Side-chain requirements for an antibody Fv against an Agarivorans DUF4174 protein

A surface that mixes charged and nonpolar side chains poses a double problem: a binder must cover the hydrophobic parts while compensating for any water it strips from the charges. The site considered here, on the DUF4174 domain-containing protein from Agarivorans, is of this kind, with basic residues on a strand and acidic, aliphatic and basic residues in a helical region.

Target sequence: MKQVIAAMLLSISGVAMSYPLDSDYWAHRSVLFFAPQQDHAVEQFLADEMRYRCQIQERDLVVVVMTPQQALGKTGPVASHGVSYLRDKYKVEDNKHIAVLIGKDGHEKHRWGATTNWQEVFEIIDAMPMRKQEMLNNTSVCSA

Starting Fv: VH: DVQLQESGPSLVKPSQTLSLTCSVTGDSITSESWSWIRKFPGNRLEYMGYVDLSGGTYYNPSLKSRISITRDTSKNQYYLDLNSVTTEDTATYYCANGLGDYWGQGTLVTVSA VL: DIVLTQSPATLSVTPGNSVSLSCRASQSVDFLLHWYQQKSHESPRLLIKYIDKLESGIPSRFSGSGSGTDFTLSINSVETEDFGMYFCQQRMGISSTFGGGTKLEIK

Structure prediction before any mutation:
């Protein structure tokens, strides 16, 4: 299985090295927020995750904060080796705040800097073909 | 209503820097991303780059060594600097918001000796 | 660079007839394809985003379809105000490109 193969290659750092190359394997979308350090922009991003948690969860969206030393977020710890891999894969420059939206297929759909426009992120996700199919099968629980 | 207006020189000499200003009214420049696009003679459009809500910049790789996009939030303006221009940079230059909902009227810049 | 090839380069039509404009990508652009109209002496105007999402204020005679590499802008019952240039745009990641355009003109 793909996750087992990736995990064996990175047994110390876990399975994050295959993430998000195999969106079927991950079964989720991702926002990877790369930051040079844990700063005010990171704190705001994490506060936004709490504020929009329902809308984030209903879209199968996982958010991860990545500094050069570690990843922080809902998917658990990622070793710095895994962070370097993802920076290379998505061509993320060091010492910048860059966020990347990744679909269930593992491909980048959008990127931005330190400030997230969550309405725009949700609009982009809701335009995805797989997301349109999901919305036909499910009723939103966030409009209560 | 959001409105964008380009301003700057209409004639620039080869090897100089082309500098343009986009003035934005009706919205705060910090609430969106803002782009520069140009149209060459013959109707070919080129996306040049954008500045995001936090001031981060993203450039067309073909221009990356020559382009700079900046902004001044106190003036609600953003700017294009294109270095080392040649006659191939003659075009109508547009400012627009990130998704392209709003465009300026465009300004023709001719690069000629 | 992702190359977008639009065809035909020029399309002549009598008002009232329907037309389809093609945009073909050199590689998949997924759903990240948008359509613009530019009339003479005007700035580009966004018509459709994400293949088929009609922008507010755009007449319902405009529609978009396609996937991956092949996309179509359709205009049902062309009106005289529709003549002008039409461009597709892809926005995969940081890289963004436009097609070469289709000129829609009166027959």

Binder residues are marked HC (heavy chain) or LC (light chain) and numbered sequentially along each chain, without an antibody numbering scheme. Every structure and every effect on binding comes from a computational prediction, and none is measured.

In the starting model, the second HC loop lies against target G113 to T115, while the LC meets target K109 and R111 on the strand and the helical residues from E123 to K132. Each round alters the best design so far, called the reference, and is judged against it.

1. LC G93->K is predicted to be deleterious. The glycine, in the third LC loop, only grazes target E108. Lysine might be expected to pair with that carboxylate, but the variant cannot be placed reliably on the target. The loop may need glycine's small size or backbone freedom.

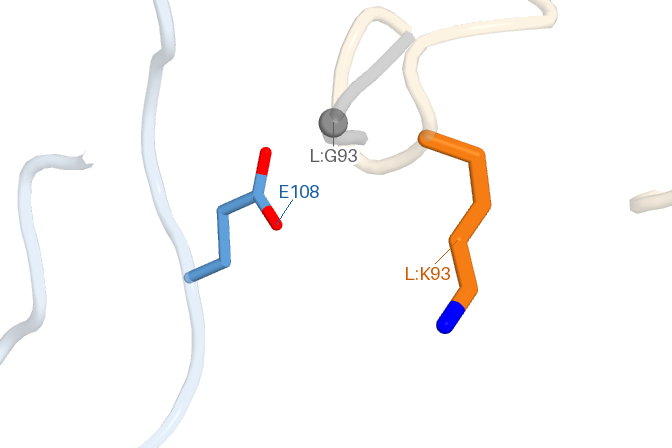
LC G93->K overlaid on the earlier pose near target E108, with the old side chain gray, the new one orange and target residues blue. Dashes in these pictures mark polar contacts in a single prediction; the discussion ignores those that don't recur across predictions.

2. HC S54->T, in the second HC loop, is also predicted to be deleterious. Serine rests against target A114 and hydrogen-bonds to its backbone, whereas the threonine variant has no dependable binding mode. Since the hydroxyl is retained, the added methyl branch is the likely difficulty.

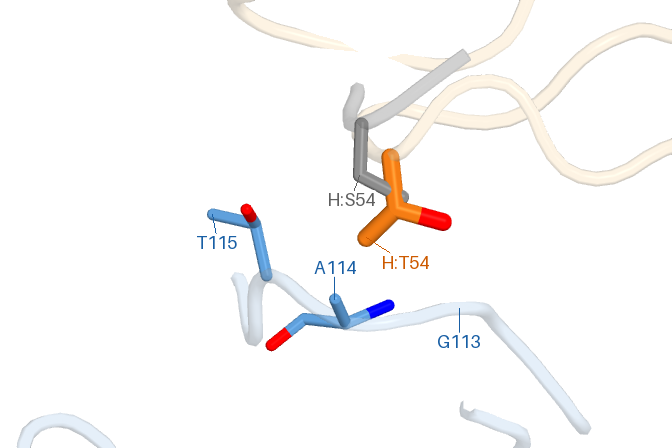
HC S54->T overlaid on the earlier pose, with target G113, A114 and T115.

3. For LC D52->A, the predicted effect is deleterious. This aspartate in the second LC loop forms a salt bridge with target K132, which alanine cannot make. The arrangement of the complex becomes uncertain, suggesting that the ion pair helps to position the loop.

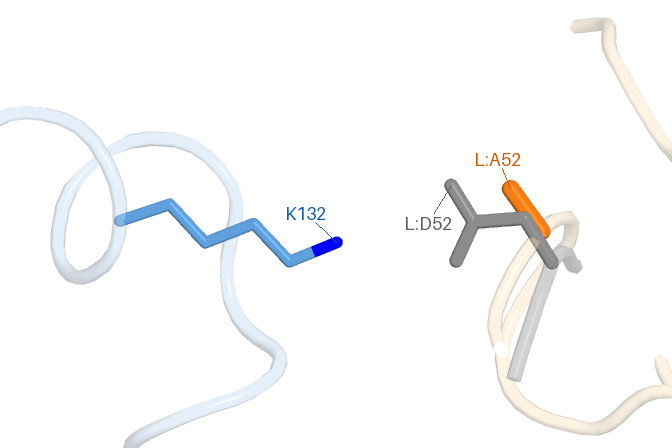
LC D52->A beside target K132.

4. LC F31->L is predicted to be strongly deleterious. From the first LC loop, the phenyl ring lies against target K109, I124, A127, M128 and P129, bridging strand and helical region. Leucine yields no trustworthy complex; although hydrophobic, it probably lacks the broad, flat face needed to cover this patch.

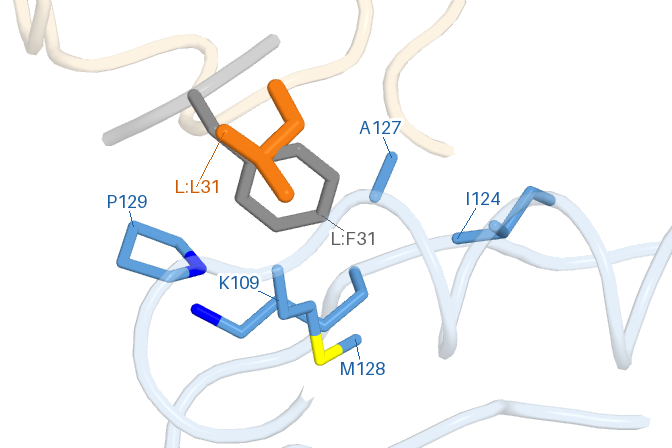
LC F31->L among target K109, I124, A127, M128 and P129.

5. HC G98->R, in the third HC loop, is predicted to be beneficial. Glycine makes no persistent contact, while arginine reaches target H110 and hydrogen-bonds to it. HC L53 also gains contact with target N117, so part of the benefit may be indirect. This variant replaces the starting design as the reference.

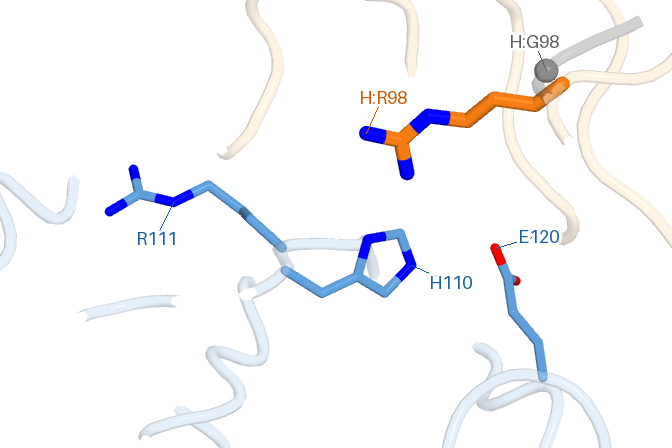
HC G98->R with target H110, R111 and E120.

6. At the same position, HC R98->E has a strongly deleterious predicted effect. The arginine that bonds to target H110 is gone, and no reliable placement remains. Glutamate is shorter, cannot donate a side-chain hydrogen bond when charged, and may be repelled by nearby target E120. Arginine stays.

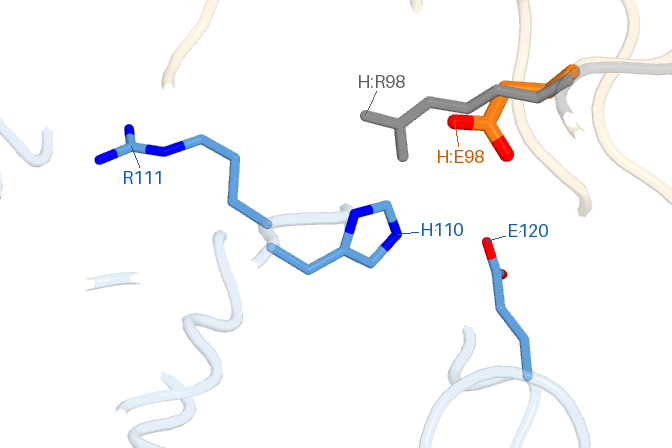
HC R98->E with target H110, R111 and E120.

7. Together, HC Y58->I/LC I94->F are predicted to be deleterious. In the reference, the tyrosine of the second HC loop brushes target W112 and G113, and isoleucine loses even this contact. In the third LC loop, phenylalanine lies against target R111 as isoleucine does. Neither substitution can be blamed separately, and neither is kept.

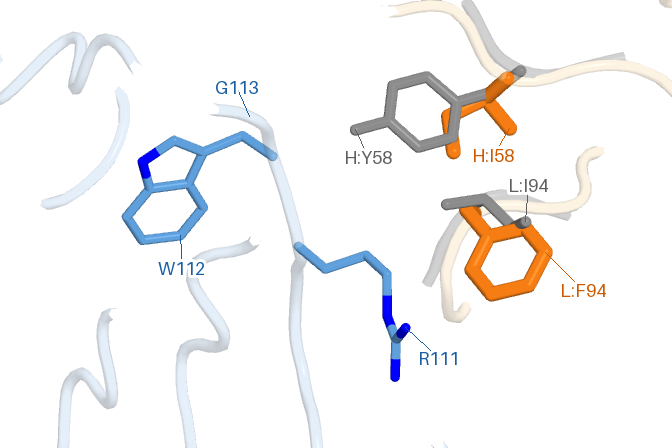
HC Y58->I/LC I94->F with target R111, W112 and G113.

8. The prediction for HC S54->Q is deleterious. Serine now touches target A114 and T115 only lightly, yet glutamine leaves the binding mode unresolved. Taken with threonine, this suggests that there is little room here even for a polar replacement.

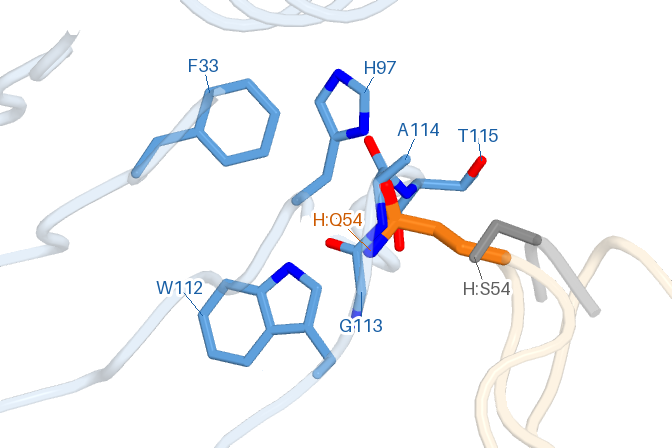
HC S54->Q overlaid on the earlier pose, with target F33, H97 and W112 to T115.

9. LC K53->G is predicted to be neutral. This lysine in the second LC loop forms a salt bridge with target E123, and glycine offers no lasting contact in its place. The bridge may be redundant, since LC K49 pairs with the same glutamate in the starting model. The reference keeps its lysine.

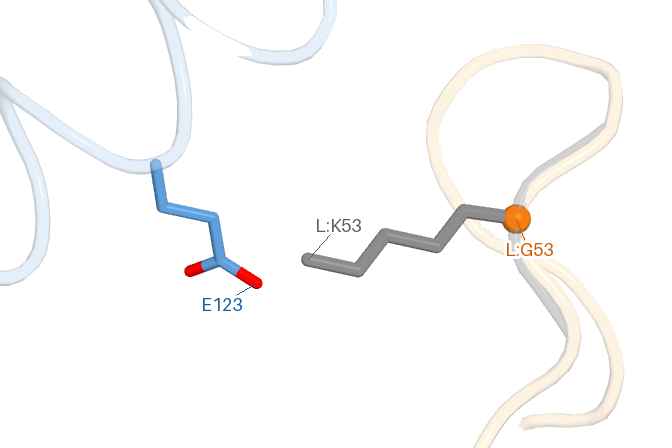
LC K53->G beside target E123.

10. LC D52->S is predicted to be deleterious. Serine still reaches target K132, but through a hydrogen bond instead of a salt bridge. With alanine also falling short, the negative charge appears to be what this position contributes.

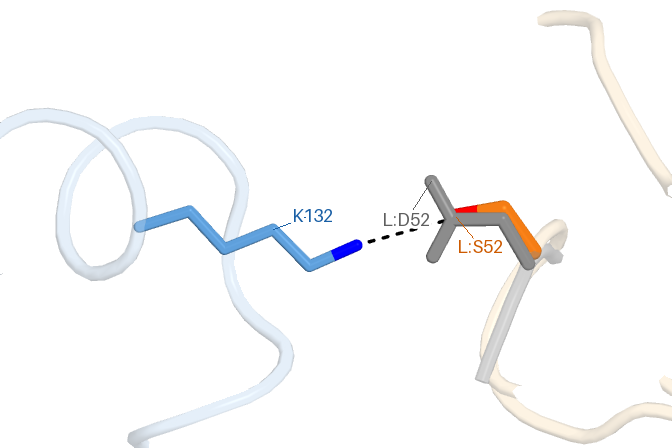
LC D52->S beside target K132.

11. With HC S54->K, the predicted effect is strongly deleterious. Serine's light contact with target A114 and T115 gives way to a complex that cannot be modelled with confidence. Every replacement tried here is larger than serine, consistent with crowding, and lysine may add the cost of desolvating a charge.

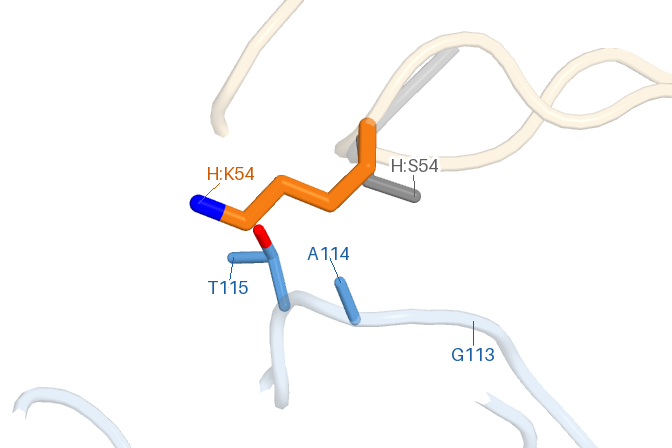
HC S54->K overlaid on the earlier pose, with target G113, A114 and T115.

12. LC Y50->F, in the second LC loop, is predicted to be beneficial. Both rings sit against target E123, I124 and A127, and they differ only by a hydroxyl, which may be costly to bury here. Elsewhere, HC R98 gains a hydrogen bond to the backbone of target R111, perhaps through a small shift of the interface. The phenylalanine is carried forward.

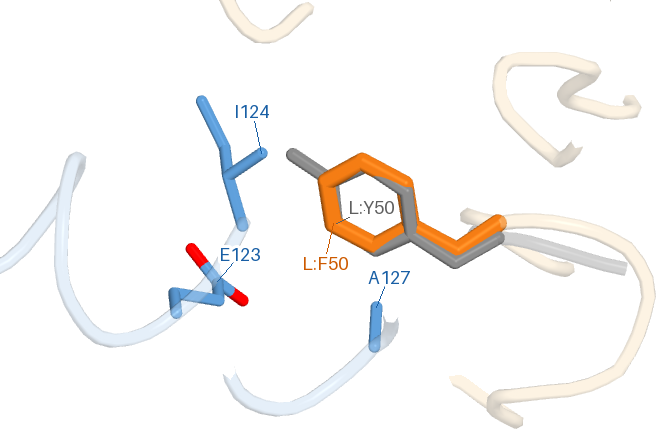
LC Y50->F with target E123, I124 and A127.

13. A beneficial effect is predicted for LC I94->D, which enters the reference. Aspartate lies against target R111, just as isoleucine does, so the contacts alone do not explain the gain. A carboxylate near the arginine plausibly improves the electrostatics, although no salt bridge is modelled.

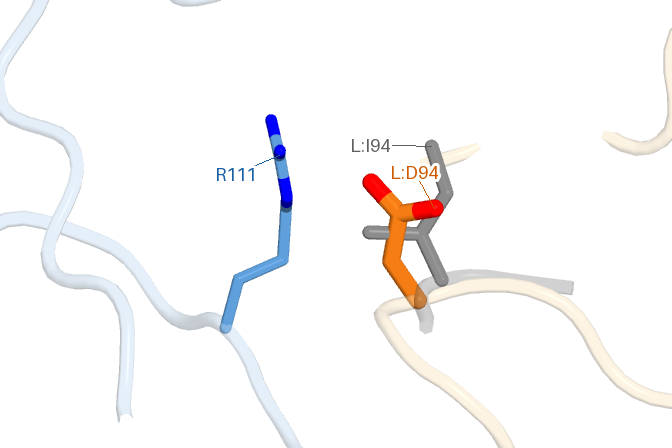
LC I94->D beside target R111.

14. LC F31->L, repeated on the current reference, is again predicted to be strongly deleterious. The ring still covers target K109 and the nonpolar patch from I124 to P129, and leucine again leaves the complex ill-defined. The intervening gains evidently do not make up for its loss.

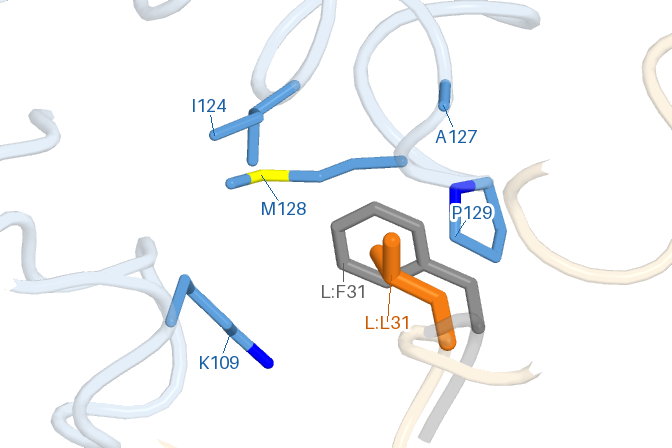
LC F31->L with target K109, I124, A127, M128 and P129.

15. HC G56->R is predicted to be strongly deleterious. This glycine in the second HC loop has no stable target contact, and the variant has no credible placement, so contacts give no explanation. Arginine may disturb a glycine-dependent turn or crowd the neighbouring target surface.

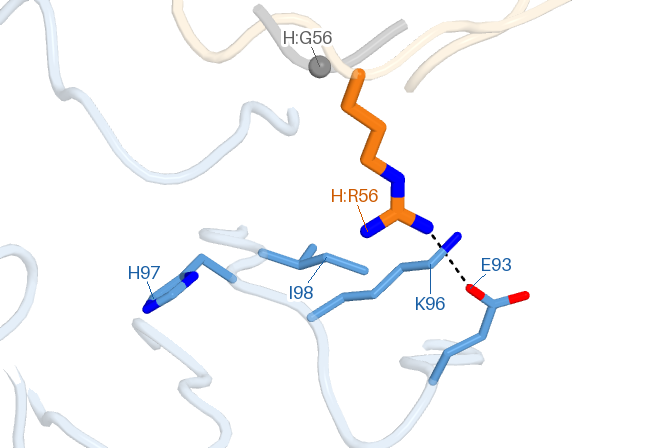
HC G56->R with target E93, K96, H97 and I98.

16. The pair HC E32->N/HC L53->M is predicted to be beneficial and is retained. In the first HC loop, glutamate has no regular contact, while asparagine just reaches target E120. Methionine takes over leucine's contact with target T115, and a hydrogen bond from the HC S31 backbone to target N117 is lost. Less charge repulsion or a more adaptable side chain could account for the gain, but the two substitutions cannot be separated.

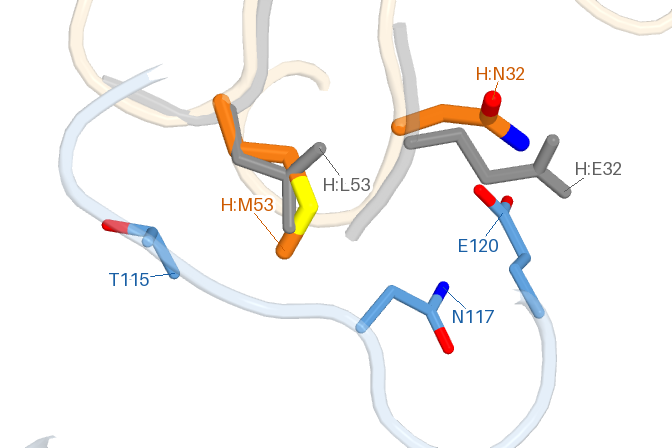
HC E32->N/HC L53->M with target T115, N117 and E120.

The best design overall is the product of round 16, carrying HC E32->N/L53->M/G98->R and LC Y50->F/I94->D. It is predicted to be far better than the start, and its interface is modelled with confidence.

Final Fv: VH: DVQLQESGPSLVKPSQTLSLTCSVTGDSITSNSWSWIRKFPGNRLEYMGYVDMSGGTYYNPSLKSRISITRDTSKNQYYLDLNSVTTEDTATYYCANRLGDYWGQGTLVTVSA VL: DIVLTQSPATLSVTPGNSVSLSCRASQSVDFLLHWYQQKSHESPRLLIKFIDKLESGIPSRFSGSGSGTDFTLSINSVETEDFGMYFCQQRMGDSSTFGGGTKLEIK

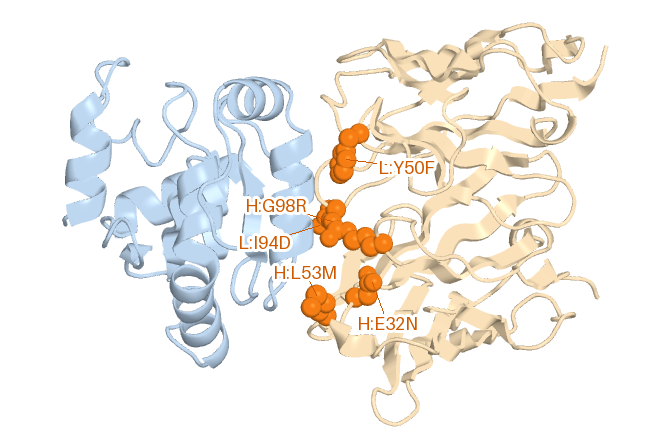
The whole final complex, with the target pale blue, the binder pale orange and side chains that differ from the start as orange spheres.

Against this target, the predictions favor aromatic rings on the helical surface, flanked by complementary charges. Phenylalanine suits LC 31, over target K109 and the patch from I124 to P129, and is preferred to tyrosine at LC 50. Aspartate is favored at LC 52, opposite target K132, and at LC 94, beside target R111. The final model also pairs LC D30 with target K109 and LC K49 with target E123, though no round tests these residues; the bridge from LC K53 appears dispensable.

On the HC, the predictions favor arginine at 98, which finally bonds to the backbone of target R111, and small residues in the second loop: glycine at 56 and serine at 54, the latter ending up hydrogen-bonded to target T115. HC N32 and M53 are supported only as a pair. The changes to avoid are leucine at LC 31, loss of the charge at LC 52, glutamate at HC 98, added bulk at HC 54, and long basic side chains in place of the glycines at HC 56 and LC 93.